Researcher: The target is a TrfB transcriptional repressor protein domain-containing protein from a Gammaproteobacteria bacterium, possibly just one domain of it.

Target sequence: MNAMNNDQFDKLSELIDSDGGPGAQGARLVLVEGVRAKEAAEVVGVTFQSVYKSVRRFKKAFELAKAVHQ

Starting minibinder, 84 residues: SSEEEFLNILVEQTGISAAELAMLFEAAEMMKTPKAEKFRSTASELVKAVKSGKASSSEIENLRNQLREAAKDVEKAIEKGAAQ

The two are predicted to dock like this:
């Protein structure tokens, strides 16, 4: 199960001016690939907290983008 | 799967995304605190109540509210680094 595809993730990354760092890489694993957050954190070399924050940042951007689109 | 159904019910009842719920459950498992247990037990109670088909609208709404509050508590703990 995935919350979005890579194209959507890339567009949101651009919208929020993400630096593409390990947190964002972890968020992609979770949101696009369906990887568990703990596992994603291990793969990209950050804390669970970092992955959690990044996932929320991208999900918030997704919801705001939907809200402004008509 | 039954895990997928469990999360789907919670999404439908609370509006919290499946990804966020999964992360909250992961965090709760790591925390081992009363707040983490409240989140896990309330989620289980809500799903059970919904699946039974016999819980009142009031009961379901009360459990939804309890779960939303418990989720906020787990989230605050994550933000403070309690689930590092």

How does the binder sit?

Modeller: Every structure and binding effect here comes from computational prediction, not measurement. The binder's second helix lays M23, E26, A27 and M30 across target R36, A37, K38, F48, Y52 and V55. Its fourth helix brings E75, I78 and E79 against target F48, Q49, Y52 and R56. Each round alters the binder and is compared with the best design so far.

Researcher: What does E20->K/G81->Q do? Binder E20 grazes target Y52 and R56, and G81, in a loop, grazes Q49.

Modeller: The pair is predicted to weaken binding greatly, leaving no reliable pose. Lysine may repel target R56, or the loop may need glycine's flexibility; the effects cannot be separated.

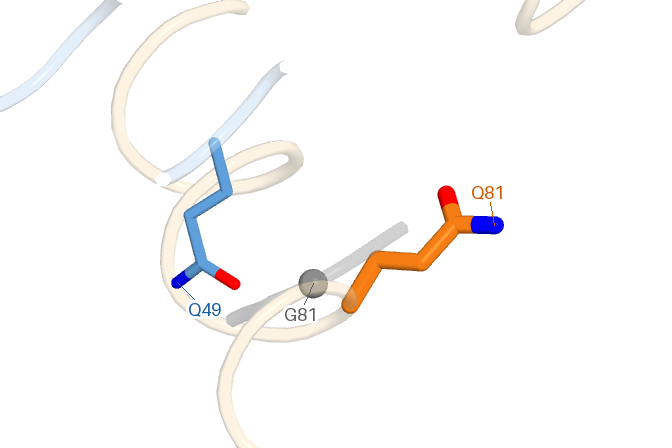
G81->Q near target Q49, overlaid on the earlier pose, with the old side chain gray, the new one orange and target residues blue. Throughout, dashed lines are the polar contacts of just the one model drawn; the description keeps to bonds found in a majority of the models.

Researcher: And E26->Q? The glutamate rests against target R36, A37 and F48 and hydrogen-bonds to the backbone of A37 and K38.

Modeller: Predicted binding is stronger, so Q26 is carried forward. It keeps those backbone bonds, packs against target R36, K38 and F48, and adds a hydrogen bond to E39. Binder E20 also gains one to target Y52. An amide can donate hydrogen bonds and carries no charge, which probably suits the acidic E39 better.

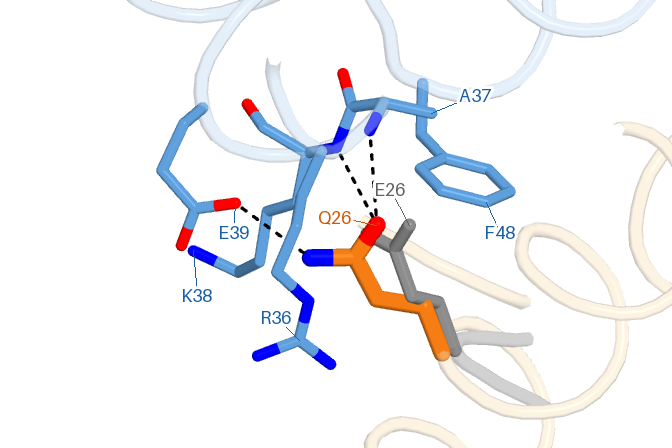
E26->Q with target R36, A37, K38, E39 and F48.

Researcher: What about A18->N/E75->D? A18 brushes target M1, while E75, in the fourth helix, packs and hydrogen-bonds with Y52 and forms a salt bridge with R56.

Modeller: This is predicted to be very damaging. N18 has no stable contact, and D75 keeps the glutamate's interactions. Elsewhere, binder E20 loses its bond to target Y52, E29 its salt bridge with R36, and M30 its packing on K38. The shorter acid might shift the binder, but asparagine could equally unsettle the second helix.

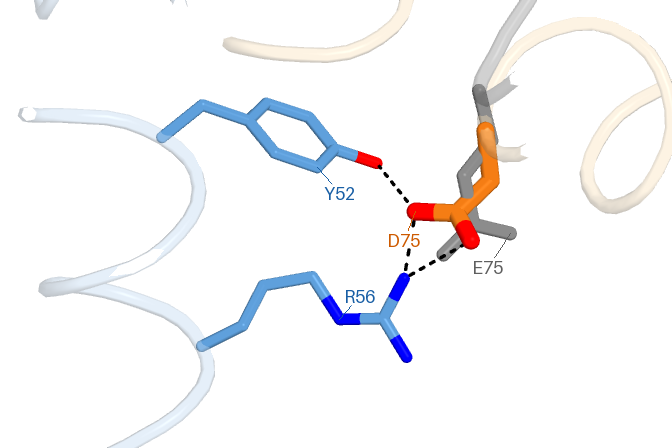
E75->D with target Y52 and R56.

Researcher: How does A27->F/Q84->E fare? A27 sits against target F48, and the terminal Q84 only skims K38.

Modeller: Predicted binding is far weaker, and the complex has no dependable arrangement. Phenylalanine may crowd target F48 where a methyl group fits, though the added charge at the tail could contribute.

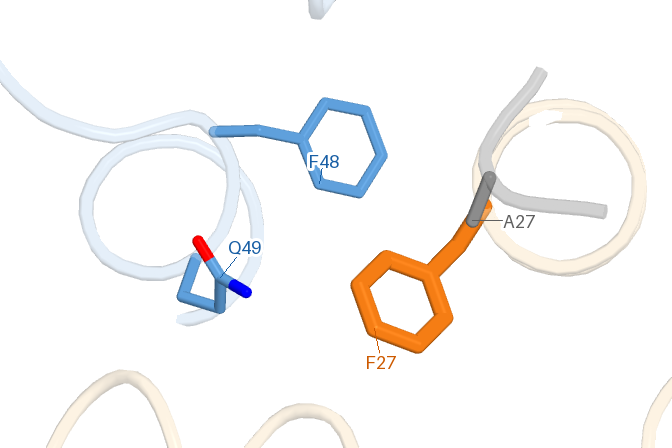
A27->F with target F48 and Q49.

Researcher: And A19->Y? This second-helix alanine makes slight contact with the target's L31.

Modeller: It is predicted to weaken binding sharply, with no trustworthy pose. So light a contact explains little, but there may be no room for a ring.

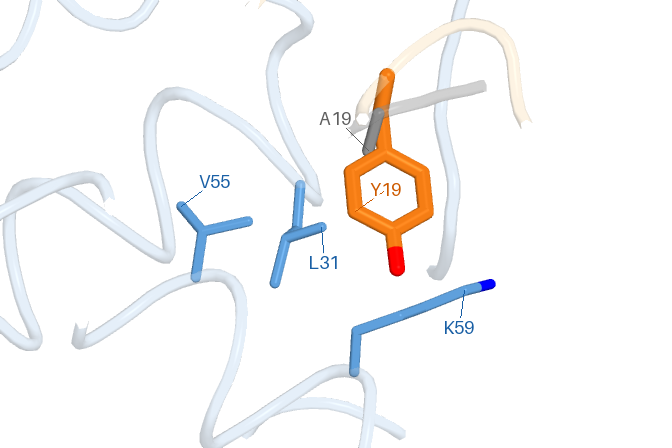
A19->Y with target L31, V55 and K59.

Researcher: What happens with Q26->F, replacing the amide that bonds to target E39 and the A37 and K38 backbone?

Modeller: Predicted binding falls steeply, and the binder's placement becomes uncertain. Phenylalanine's side chain cannot make those hydrogen bonds and would probably cover polar groups without satisfying them.

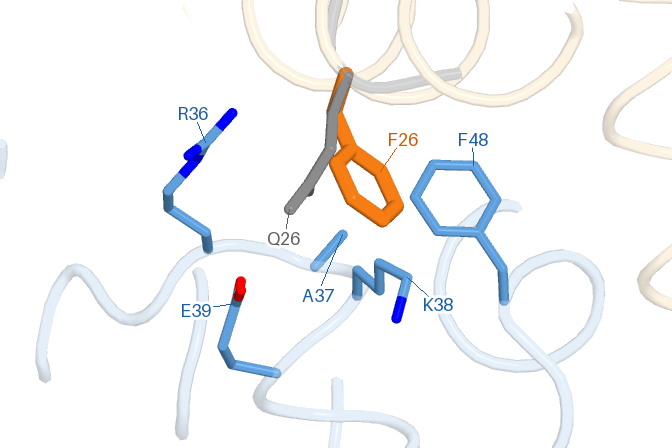
Q26->F overlaid on the earlier pose, with target R36, A37, K38, E39 and F48.

Researcher: And Q26->E/A77->E? Q26 has that same network, while A77, in the fourth helix, has no lasting target contact.

Modeller: Predicted binding is weaker. E26 retains the backbone bonds but lacks the one to target E39, and binder E20 and E75 both lose hydrogen bonds to target Y52. E77 stays off the target. This fits the earlier preference for glutamine, although E77 may share responsibility.

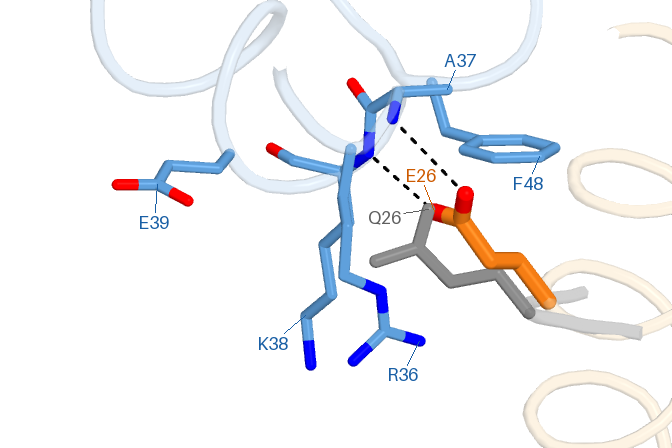
Q26->E with target R36, A37, K38, E39 and F48.

Researcher: What of E79->Y? The glutamate starts out salt-bridged to target R56, but in the best design so far it has only a backbone hydrogen bond with Q49.

Modeller: The substitution is predicted to be advantageous and is kept. Y79 packs against target Y52 and K53, although binder E20 loses its bond to Y52. The ring likely adds buried surface against the neighbouring aromatic and the lysine's hydrocarbon stem.

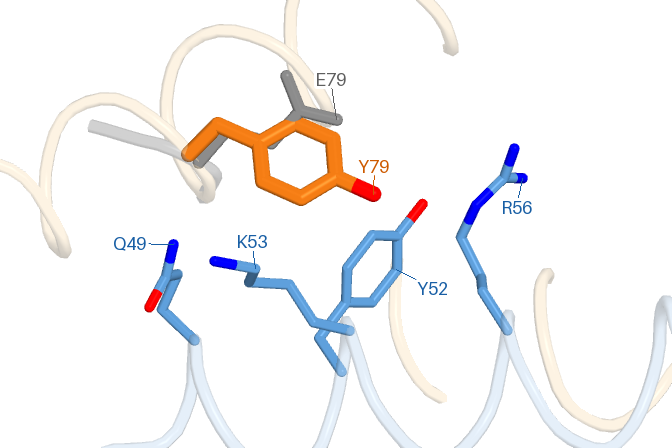
E79->Y with target Q49, Y52, K53 and R56.

Researcher: How about M31->L/A83->V? Neither binder M31, in the second helix, nor A83, in the tail, touches the target consistently.

Modeller: Together they are predicted to strengthen binding, and both join Q26 and Y79 in the best design so far. V83 reaches target F48, and binder Q84 gains a backbone hydrogen bond with target K38. Binder L31 stays off the interface. Valine plausibly anchors the tail on the ring, but leucine might help by steadying the fold.

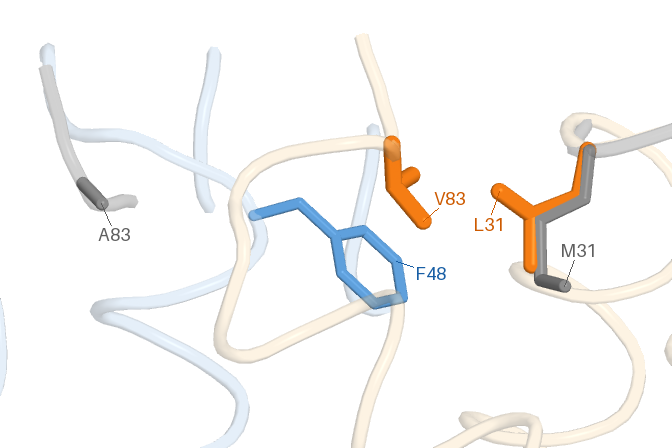
A83->V and M31->L with target F48, the old binder overlaid on the new pose.

Researcher: And M23->Y/E75->D? M23 nestles against target A37, Y52 and V55, while E75 holds Y52 and R56.

Modeller: Predicted binding is much weaker, without a credible pose. A rigid tyrosine may not fit where flexible methionine does. D75 appears in an earlier unfavorable pair too, but never alone, so neither substitution can be singled out.

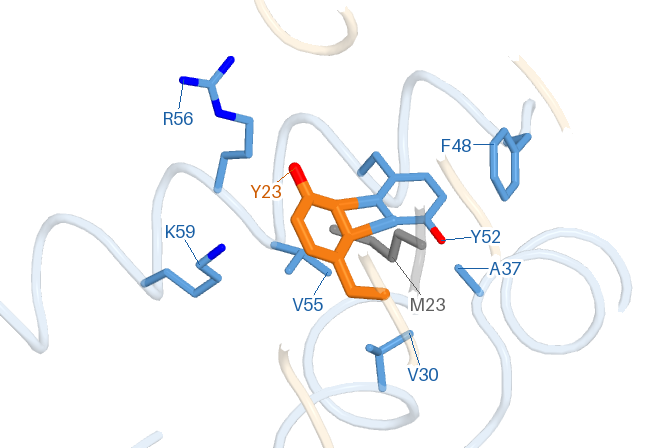
M23->Y with target V30, A37, F48, Y52, V55, R56 and K59.

Researcher: What does E20->Q do? Binder E20 now lies against target R56 and forms a salt bridge with it.

Modeller: It is predicted to be highly damaging, and no settled pose emerges. Glutamine keeps roughly the shape but drops the charge, so attraction to target R56 probably matters. The earlier pair containing K20 is consistent with that.

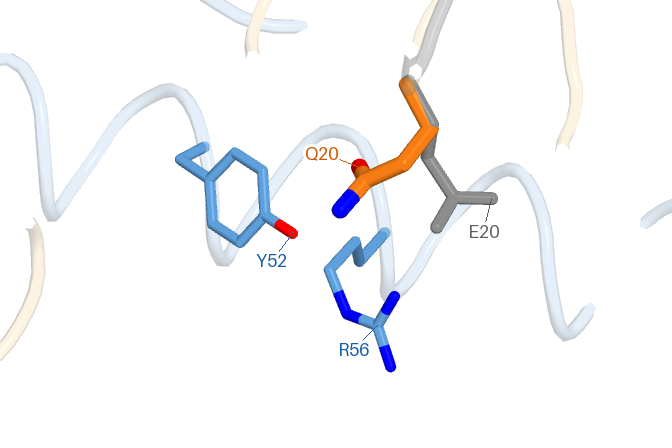
E20->Q overlaid on the earlier pose, with target Y52 and R56.

Researcher: And Q26->R, where the glutamine lies between target R36, K38 and F48 and bonds to E39?

Modeller: Predicted binding is far weaker, with no reliable docking. Arginine could in principle pair with target E39, but it is probably too long for the backbone bonds and brings positive charge beside R36 and K38.

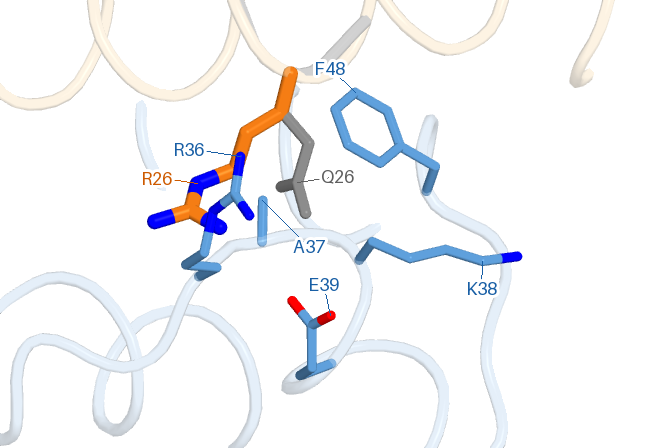
Q26->R overlaid on the earlier pose, with target R36, A37, K38, E39 and F48.

Researcher: What about E75->L, at the residue that hydrogen-bonds to target Y52 and pairs with R56?

Modeller: This is predicted to weaken binding severely, leaving the pose unresolved. Leucine could still pack on the ring but offers neither polar interaction, so these likely matter here.

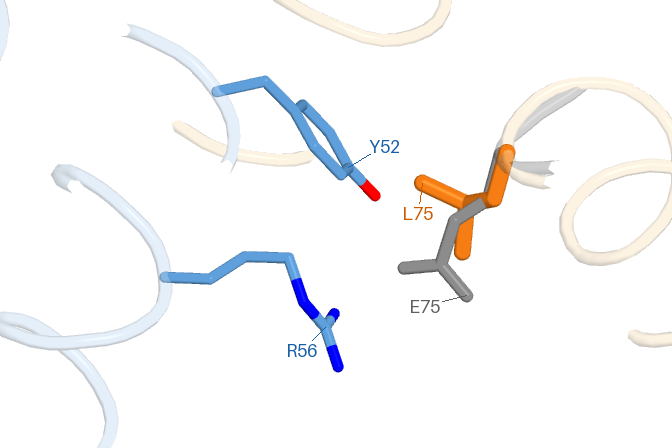
E75->L overlaid on the earlier pose, with target Y52 and R56.

Researcher: How does Y79->R fare? The tyrosine packs against target Y52 and K53 and now has a backbone hydrogen bond with Q49.

Modeller: Predicted binding drops a long way. R79 keeps the backbone bond but gives up the packing and puts positive charge near target R56. Binder L24 also loses contact with target Y52. Repulsion and lost ring contact probably act together.

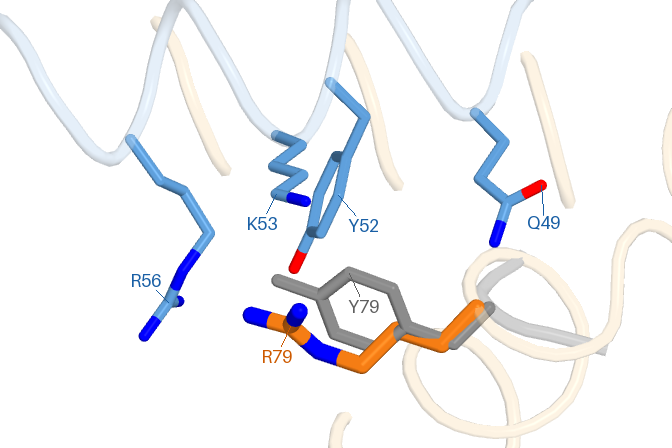
Y79->R with target Q49, Y52, K53 and R56.

Researcher: And A27->R, at the alanine facing target F48?

Modeller: It is predicted to be very damaging, with no convincing placement. Together with the pair containing F27, this suggests a space too tight for large side chains, whether aromatic or charged.

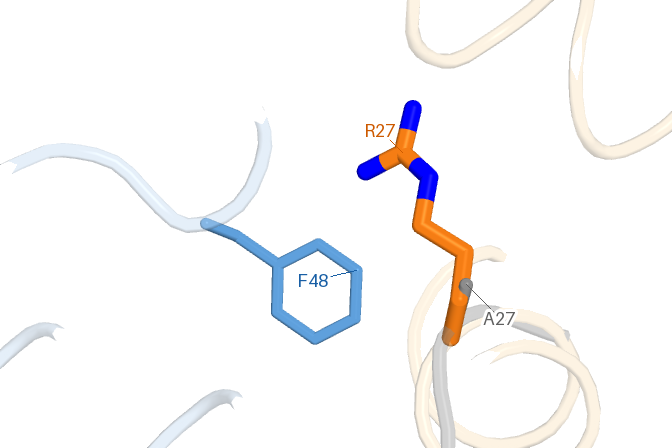
A27->R overlaid on the earlier pose, with target F48.

Researcher: What happens with I78->Y? The isoleucine packs against target F48, Q49 and Y52 and has a backbone hydrogen bond with Q49.

Modeller: Predicted binding is much weaker, and the pose is uncertain. Unlike neighbouring position 79, this spot is already flanked by both target rings, and tyrosine is probably too big for it.

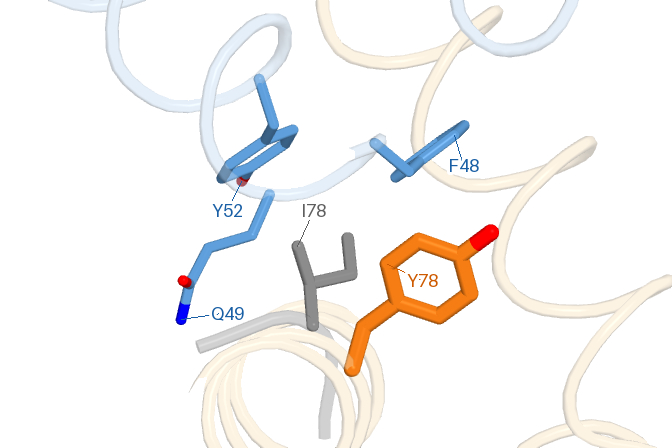
I78->Y overlaid on the earlier pose, with target F48, Q49 and Y52.

Researcher: And Q26->D, in place of the amide bonded to target E39 and the A37 and K38 backbone?

Modeller: The substitution is predicted to weaken binding greatly. D26 still packs on target K38 and F48 and forms a salt bridge with R36, but loses glutamine's hydrogen bonds. Binder E29 loses its own bridge to R36, and A22 gains a backbone bond there. Binder Q84 trades its bond with target K38 for one between its backbone and F48's. Aspartate seems too short for the original network, and its salt bridge merely replaces another.

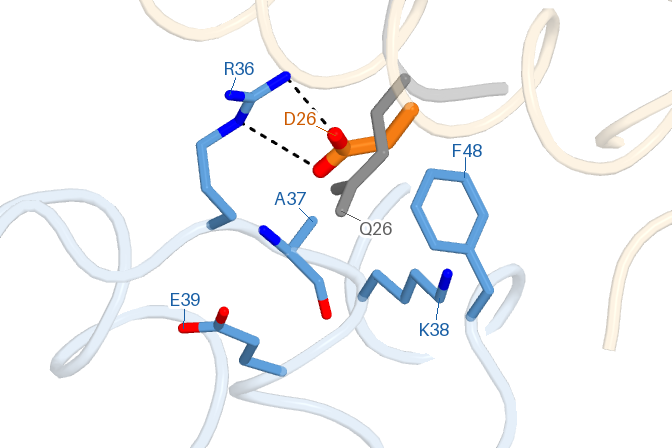
Q26->D with target R36, A37, K38, E39 and F48.

Researcher: Which design comes out best overall?

Modeller: The one carrying E26->Q/M31->L/E79->Y/A83->V. Its predicted binding is far stronger than the starting design's, and its interface is modelled with confidence.

Final sequence: SSEEEFLNILVEQTGISAAELAMLFQAAEMLKTPKAEKFRSTASELVKAVKSGKASSSEIENLRNQLREAAKDVEKAIYKGAVQ

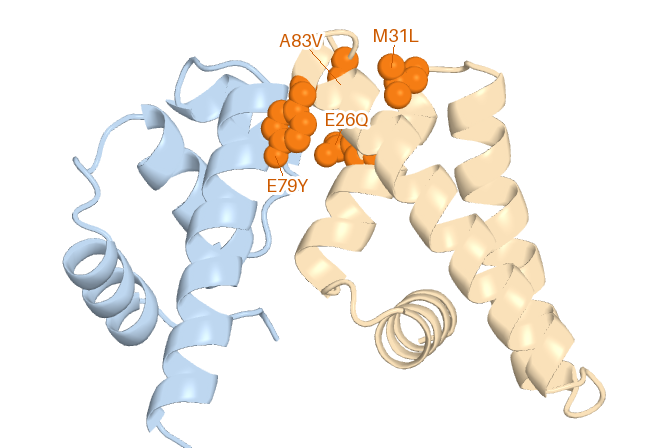
The whole final complex, target pale blue and binder pale orange, with side chains that differ from the start as orange spheres.

Researcher: What does this target want from a binder?

Modeller: The predictions favor close nonpolar packing around target F48 and Y52. Binder M23, L24, A27, M30 and I78 supply it, with a small residue at 27 and a compact branched one at 78. Tyrosine at 79 extends it to target K53, and valine at 83, introduced alongside leucine at 31, adds contact with F48.

Around that patch, they favor glutamates at binder 20 and 75 facing target R56, while E29 pairs with target R36. At binder 26 they favor glutamine, whose length and neutral amide appear to suit both the target's backbone and E39.

They disfavor bulky replacements at 19, 27 and 78, removing the acid at 20 or 75, arginine at 79, and aromatic or charged residues at 26. Tyrosine at 23 and aspartate at 75 are also suspect, though each appears only in combination.